The binder covers a mostly helical surface of the Spartobacteria ribonuclease VapC, where hydrophobic side chains lie among charged and polar ones. The starting design, an 84-residue minibinder, meets this surface chiefly through its third helix. All structures and binding outcomes here are computed, not measured.

Target sequence: MAILVDTGALELLRRRSKRIETLAVRYFPPVICSHVAAEFLYGQALAKVSATAAMTAREFLESFEILQPGIQTSSIYARLRVELKERGVTLPDPDYWIAAHAIEERLPLATTDRHFEMISELDLHLLKP

Starting binder: MKERIEKIKKLLDKIEELLEELKDSGLWDEFGDEDDLEDIEYYKNEVKKYLDNKDEFTEELRINIGYLGLFVFRLRMALSEAKQ

A model of the two together, with the target as the first chain:
């Protein structure tokens, strides 16, 4: 059992928000994917955080299992993107990868991003920022 | 089963390591709510009982392991921030 968290849910976990902590306990362990890790580190770099804060952020990310995309993940990504395009919907590219990981691994997804409501096959746990 | 037991042992080892570091750093009294440290001890003991007695792996035990995992996060963050 596990739960996939996106960047928004990861920030809530870092800030000890009770709602995401409850999910992380119930569905232990929380996991991320490479795209979430990259987004998190990008935000740190944009904010020009101190070297010590950057080390703290890296140590935080290293406490998670980080899912890597493969050919199956890519196949699901492609299917999702076509299905949504046929409905006139385009999501940010990382959202397709995050959803593909959740579907591939059959994980619930914790997120602050309402875009994922467009993907009905997700076991979605929508959180307020 | 042996994989699960090994993961639980590693979790217990990690929490013990972090608690000792918290104590050595002088942050013991400043960590979280006062009840958090009592909760950690409770969950540690429940998980140790499972390892010692080879009891049935229940949903309650899974939740206890989840709390230990959450406390590992909290301890790592507190100790990392103190080094800043």
């Amino acid at each position: 059992m596990a739960i996939l968290v996106d960047t928004g849910a990861l920030e809530l976990l870092r800030r000890r928000s009770k709602r995401i902590e409850t999910l992380a306990v119930r569905y232990f362990p929380p996991v991320i994917c490479s795209h979430v890790a990259a987004e998190f580190l990008y935000g740190q770099a944009l904010a020009k955080v101190s070297a010590t804060a950057a080390m703290t952020a890296r140590e935080f990310l290293e406490s998670f299992e980080i899912l890597q995309p493969g050919i199956q993940t890519s196949s699901i990504y492609a299917r999702l993107r076509v299905e949504l395009k046929e409905r006139g919907v385009t999501l940010p590219d990382p959202d397709y990868w995050i959803a593909a990981h959740a579907i591939e691994e059959r994980l619930p997804l914790a997120t602050t991003d309402r875009h994922f409501e467009m993907i009905s096959e997700l076991d979605l746990h929508l959180l307020k920022p | 089963m042996k994989e699960r037991i090994e993961k639980i042992k590693k979790l217990l080892d990690k929490i013990e390591e972090l608690l000792e570091e918290l104590k050595d750093s002088g942050l013991w009294d400043e960590f979280g709510d006062e009840d958090d440290l009592e909760d950690i001890e409770y969950y540690k003991n429940e998980v140790k009982k499972y390892l010692d007695n080879k009891d049935e792996f229940t949903e309650e035990l899974r939740i206890n392991i989840g709390y230990l995992g959450l406390f590992v996060f909290r301890l790592r963050m507190a100790l990392s921030e103190a080094k800043q």

Each variant is built on the best design so far, the incumbent, and compared with it. Target residues are marked as such, and all others belong to the binder.

Ile63Leu + Arg74Tyr + Ser80Phe alters helix 3. Ile63 grazes target Val25 and Arg26, Arg74 pairs with target Glu21 but lies near target Arg16, and Ser80 hydrogen-bonds to target Thr56 and Glu59. With these substitutions in place, the binder is predicted to outbind the starting design, and it becomes the incumbent. Tyr74 rests against target Arg16 and hydrogen-bonds to target Glu21, Phe80 reaches target Phe40, Thr56, Ala57 and Phe60, and Leu63 stays peripheral. Glu81 also gains a salt bridge to target Arg14. Relief of charge repulsion and greater hydrophobic burial may both contribute.

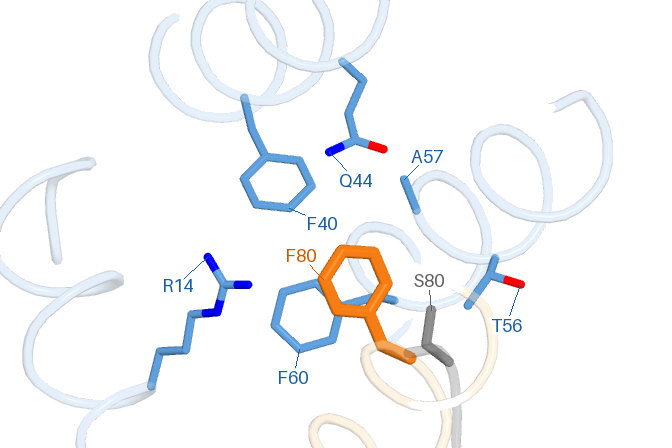
Ser80Phe near target Phe40, Thr56, Ala57 and Phe60, with the old binder laid onto the new pose, the old side chain gray, the new one orange and target residues blue. Throughout, dashed lines are the polar contacts of just the one model drawn; the description keeps to bonds found in a majority of the models.

Leu11Phe + Phe80Met + Glu81Gln changes a helix 1 leucine that brushes target Phe28, the newly placed ring, and the partner of target Arg14. As a result, predicted affinity decreases. The variant cannot be placed reliably on the target, so its contacts offer no explanation.

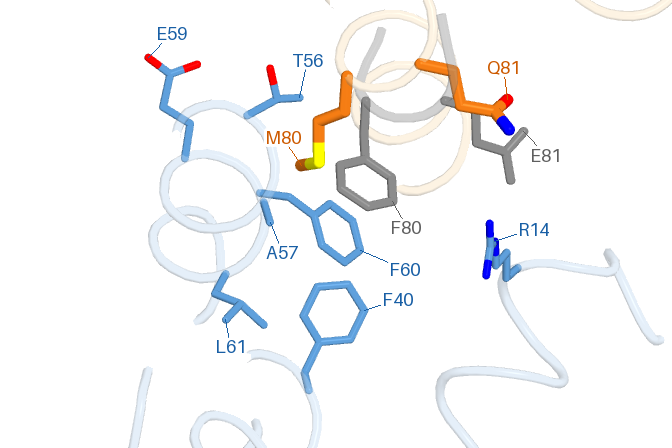
Phe80Met + Glu81Gln laid onto the incumbent's pose, near target Arg14, Phe40 and Phe60.

Asp36Leu replaces a helix 2 carboxylate that forms a salt bridge with target Arg16. Swapped into the incumbent, it impairs modelled binding. Leu36 finds no lasting contact, and although Asp33 takes over the pairing with target Arg16, this apparently does not make up for the loss.

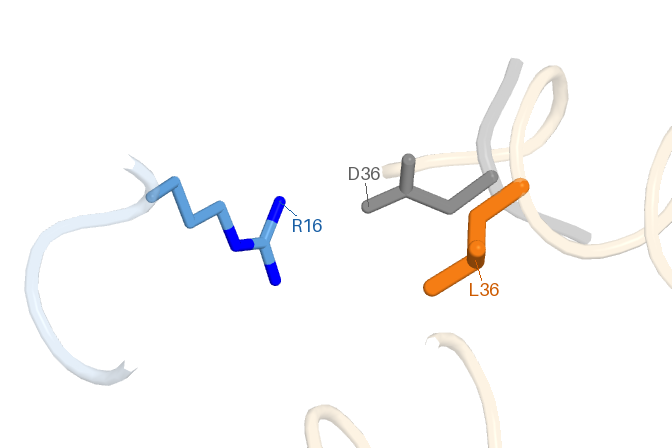
Asp36Leu beside target Arg16.

Tyr67Thr shortens a helix 3 residue that lies against target Val25. The prediction amounts to a neutral change, and Tyr67 stays. Threonine only skims the valine, which suggests that a full ring adds little at this position.

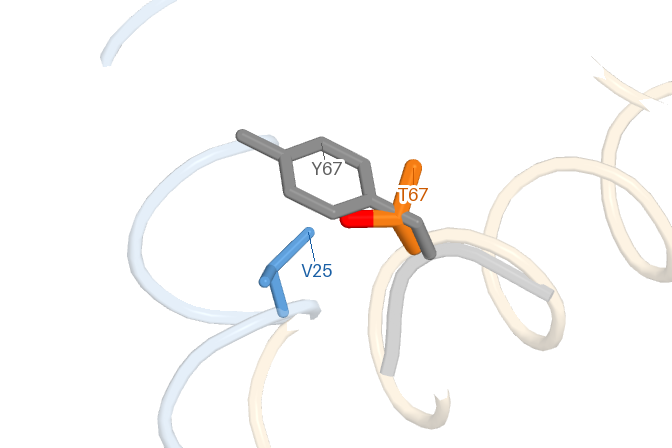
Tyr67Thr beside target Val25.

Tyr74Ile removes the ring that touches target Arg16 and hydrogen-bonds to target Glu21. Relative to the incumbent, computed affinity is maintained, and the substitution is not adopted. Ile74 keeps only the arginine contact, while Phe80 gains target Gln44 and Lys83 leaves target Thr56. The hydrogen bond seems dispensable when an uncharged side chain still covers the arginine.

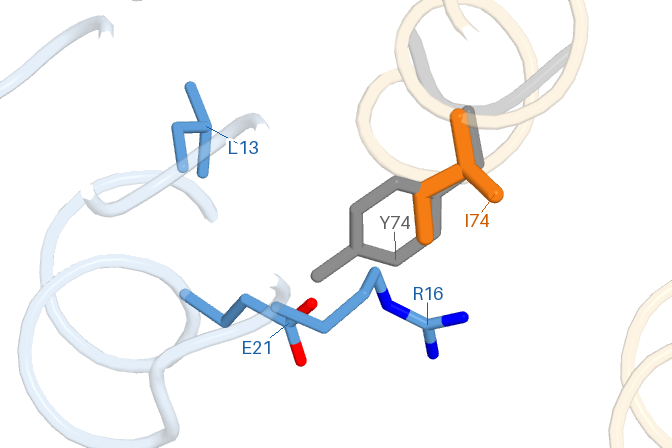
Tyr74Ile with target Leu13, Arg16 and Glu21.

Phe31Trp enlarges a loop residue that has no persistent contact with the target. With tryptophan in place, the binder is expected to match the incumbent, which is retained. Trp31 is equally detached, so its extra surface probably goes unused.

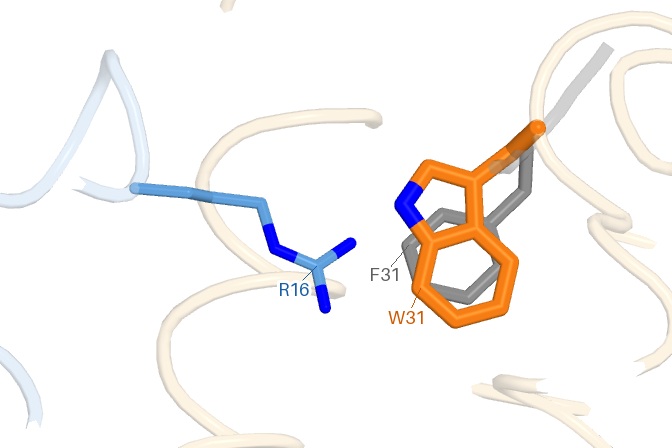
Phe31Trp with target Arg16.

Asp35Gly strips the side chain from a helix 2 position with no stable target partner. Predicted affinity holds, and Asp35 is kept. Glycine makes no contact either, though Leu11 settles against target Phe28. Unlike its neighbor Asp36, this aspartate has no salt bridge to the target to lose, which may explain the tolerance.

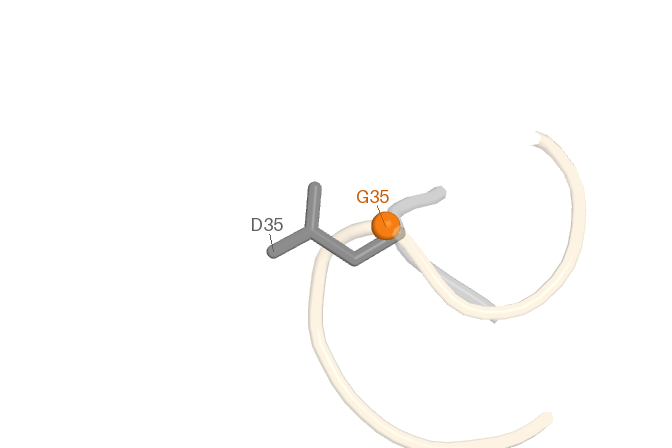
Asp35Gly, with no target residue close enough to be drawn.

Leu11Pro changes the helix 1 residue at the edge of target Phe28. Introduced into the incumbent, it severely impairs predicted binding, and no dependable pose emerges. Proline lacks the backbone hydrogen that a helix needs, so damage to the binder's fold is a likelier cause than loss of so faint a contact.

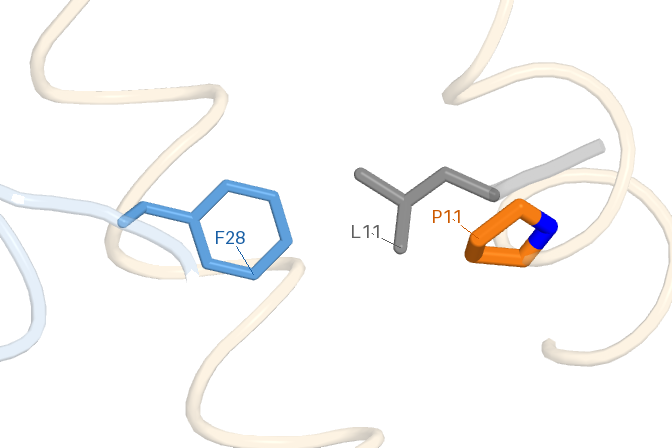
Leu11Pro laid onto the incumbent's pose, beside target Phe28.

Phe73Tyr + Arg76Met + Phe80Pro runs along helix 3. Phe73 sits among target Leu10, Leu13, Phe60 and Phe64, Arg76 touches target Ser63, and Phe80 covers the patch around target Ala57. In sum, the prediction is a setback. Tyr73 leaves the leucines for target Phe28, Pro30 and Ser63, Met76 keeps the serine contact, and Pro80 scarcely reaches target Thr56. The salt bridges to target Arg14 and Arg16 disappear. A hydroxyl at a nonpolar site and a proline in the helix are both plausible causes.

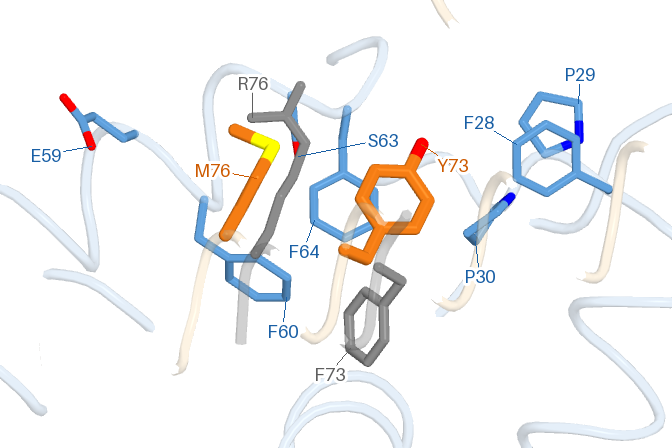
Phe73Tyr + Arg76Met near target Phe28, Pro30, Ser63 and Phe64.

Tyr67Phe + Phe80Met + Lys83His alters the ring at position 80 along with helix 3 residues that touch target Val25 and Thr56, respectively. Against the incumbent, computed affinity decreases. Phe67 keeps the valine, and His83 meets target Thr52 and hydrogen-bonds to target Thr56. Met80, however, misses target Phe40, and the salt bridges from Asp36 and Glu81 are lost, which may outweigh the gains.

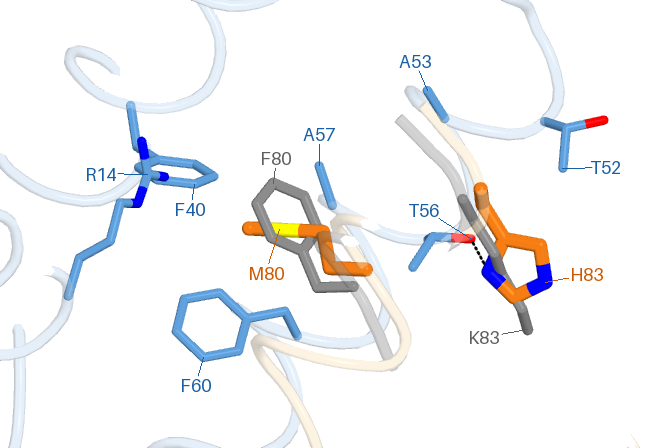
Phe80Met + Lys83His near target Phe40, Thr52, Thr56 and Phe60.

Lys83Glu reverses the charge of a residue that leans on target Thr56 from the end of helix 3. With glutamate in place, the binder is predicted to underperform the incumbent. Glu83 makes only glancing contact with target Thr52. The lost packing may matter, as may a negative charge at the helix C-terminus, where it is generally unfavorable.

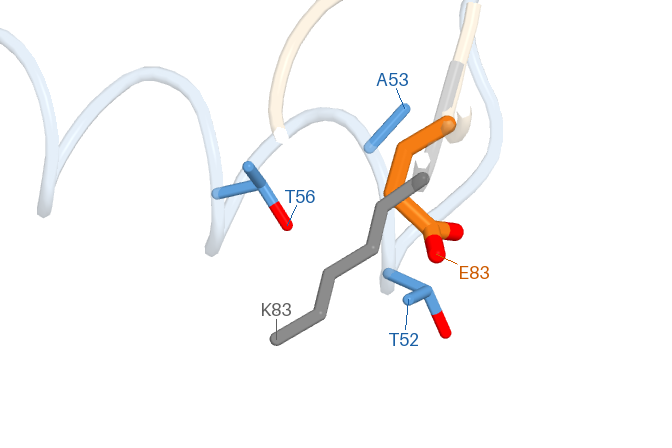
Lys83Glu with target Thr52, Ala53 and Thr56.

Gly66Leu adds a side chain where helix 3 passes close to target Val25 and Phe28. As a result, expected affinity falls. No reliable arrangement of the complex is obtained, but one possibility is that leucine needs more room than this approach allows.

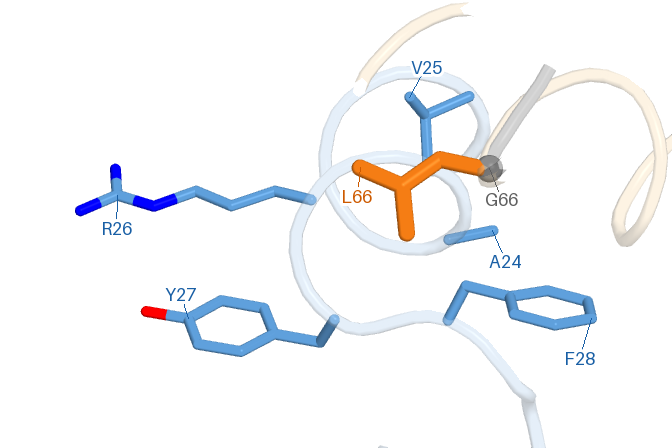
Gly66Leu laid onto the incumbent's pose, near target Val25 and Phe28.

Phe73Met exchanges the ring among target Leu10, Leu13, Phe60 and Phe64 for a flexible thioether chain. Swapped into the incumbent, it greatly boosts predicted binding and is carried forward. The pose shifts, with Met73 contacting target Leu13, Phe60, Ser63 and Phe64. Leu63 closes on target Val25, and Leu70 gains target Ala24 and Pro30. Met77 leaves target Arg14, while Phe80 leaves target Phe40 and lies over target Met55, Thr56 and Glu59. Methionine probably adapts to this hydrophobic site more readily than a rigid ring, letting the whole helix seat better.

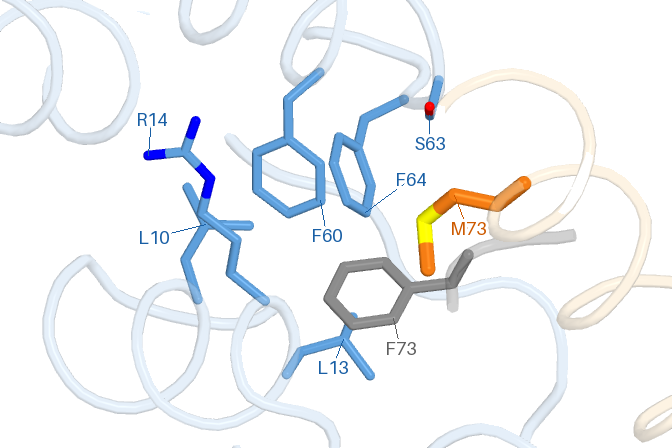
Phe73Met among target Leu10, Leu13, Phe60, Ser63 and Phe64.

Phe80Met, now made alone, replaces the ring over target Met55, Thr56 and Glu59 in the new incumbent. The predicted result is a large setback. Met80 touches the same residues, but Leu70 loses target Pro30, Met77 loses target Glu59, and Arg76 no longer hydrogen-bonds to target Ser63. The broad ring may steady the helix in a way that a flexible chain cannot.

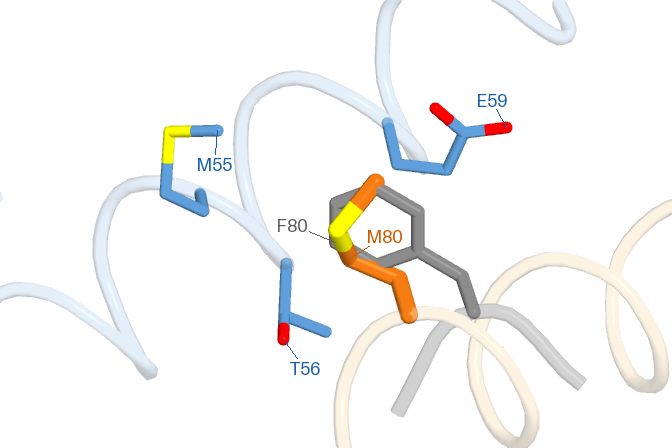
Phe80Met with target Met55, Thr56 and Glu59.

Phe71Leu + Tyr74His + Phe80His changes three rings on helix 3. Phe71 brushes target Arg16, Tyr74 spans target Arg16 and Glu21, and Phe80 covers target Met55, Thr56 and Glu59. With the incumbent as reference, modelled affinity drops sharply. Leu71 has no steady partner, His74 preserves the hydrogen bond to target Glu21, and His80 loses target Met55. Arg62, Leu63 and Leu70 also shed contacts. The smaller, more polar ring at position 80 is a reasonable suspect, though its effect is not isolated.

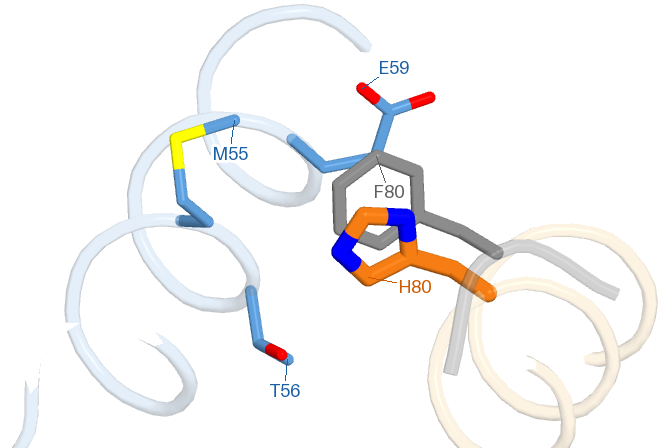
Phe80His with target Met55, Thr56 and Glu59.

Asp33Leu + Arg76Phe + Glu81Met removes three charges. Asp33, in a loop, lies at the fringe of target Arg16, and Glu81 touches target Thr56. Arg76 forms a salt bridge with target Glu59 and hydrogen-bonds to its backbone and to target Ser63. With these substitutions in place, the binder is expected to fall far short of the incumbent. The pose shifts, Leu33 is disengaged and Met81 just reaches target Arg14. Phe76 lies against target Glu59, Phe60 and Ser63 but cannot reproduce the polar bonds, which probably accounts for part of the loss.

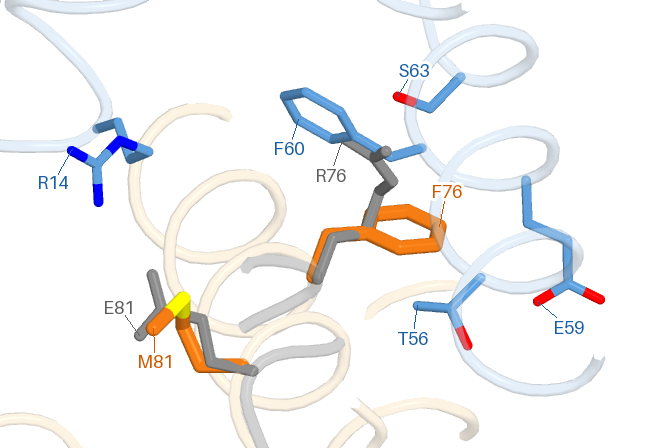
Arg76Phe + Glu81Met near target Arg14, Thr56, Glu59 and Ser63, with the old binder laid onto the new pose.

Phe80Leu puts a branched aliphatic group in place of the ring on target Met55, Thr56 and Glu59. As a result, predicted affinity decreases steeply. Leu80 retains only the glutamate, and Arg62, Leu70 and Met73 lose contacts elsewhere. Hydrophobicity alone seems insufficient here without the size and flat face of phenylalanine.

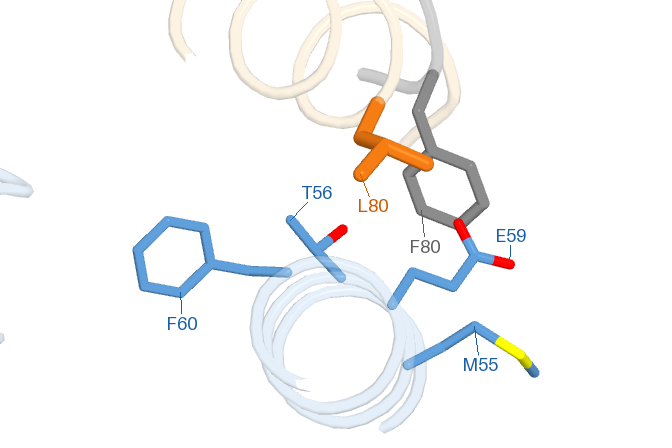
Phe80Leu with target Met55, Thr56, Glu59 and Phe60.

Asp36Gln + Gly69Val + Tyr74Glu alters the salt bridge to target Arg16, a helix 3 glycine close to target Phe28, and the ring bonded to target Glu21. Introduced into the incumbent, the set strongly impairs computed binding. Without a trustworthy pose, the cause remains open. The missing salt bridge, crowding by valine and repulsion between Glu74 and target Glu21 could each contribute.

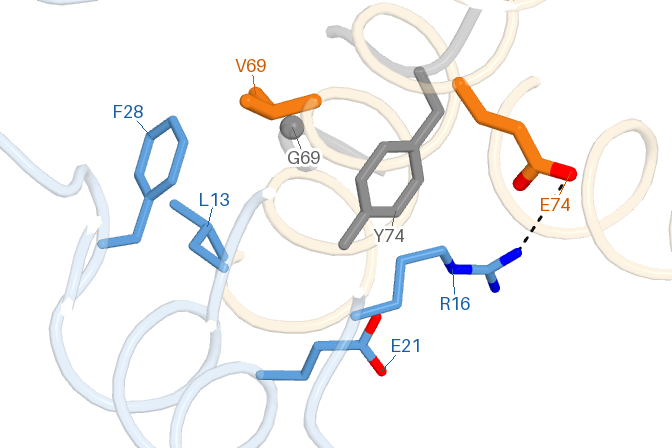
Gly69Val + Tyr74Glu with target Leu13, Arg16, Glu21 and Phe28.

Arg62Gln + Phe80Ala + Gln84Asn shortens a helix 3 residue on target Met1, the ring over target Met55, Thr56 and Glu59, and the terminal residue on target Thr52. Overall, the prediction is a setback. Gln62 lightly meets target Val25, Arg26 and Phe28, Ala80 keeps only target Glu59, and Asn84 stays on target Thr52. Leu70, Arg76 and Met77 lose the same contacts as with Phe80Met alone. Removal of the ring is a likely contributor, although the contacts do not explain why the predicted penalty is milder here.

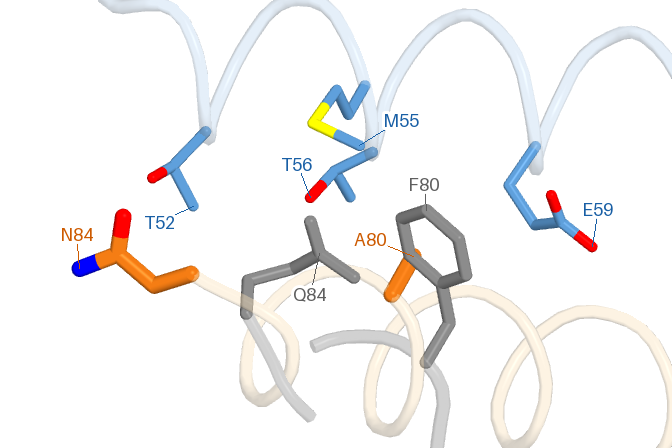
Phe80Ala + Gln84Asn with target Thr52, Met55, Thr56 and Glu59.

The best design overall carries Ile63Leu + Phe73Met + Arg74Tyr + Ser80Phe. Its interface is modelled with confidence, and it is predicted to bind far better than the starting design.

Final binder: MKERIEKIKKLLDKIEELLEELKDSGLWDEFGDEDDLEDIEYYKNEVKKYLDNKDEFTEELRLNIGYLGLFVMYLRMALFEAKQ

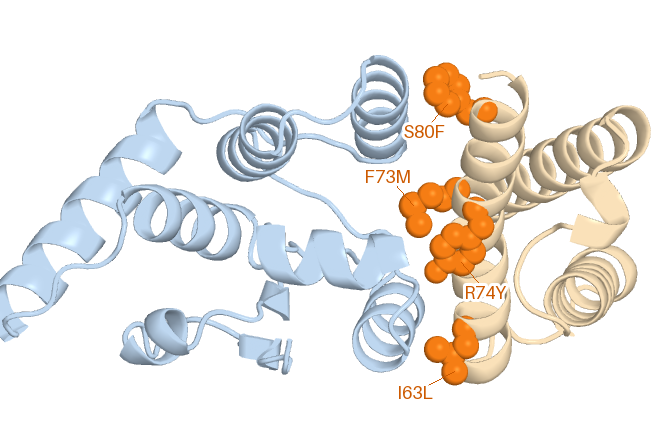
The whole final complex, with the target pale blue, the binder pale orange and side chains that differ from the start as orange spheres.

For this target, the predictions favor a helix with a hydrophobic face flanked by polar partners. The clearest preferences are a flexible methionine at position 73, against target Leu13, Phe60 and Phe64, and a phenylalanine at position 80, over target Met55, Thr56 and Glu59. Leu63, Leu70 and Met77 extend that face. Around it, the models favor a carboxylate at position 36 for target Arg16, an uncharged residue such as tyrosine or isoleucine at 74 and, on less direct evidence, arginine at 76 for target Glu59 and Ser63. Positions 31, 35 and 67 tolerate the substitutions tried singly. The predictions argue against smaller or more flexible side chains at 80, added bulk at Gly66, glutamate at 83 and proline within the helices.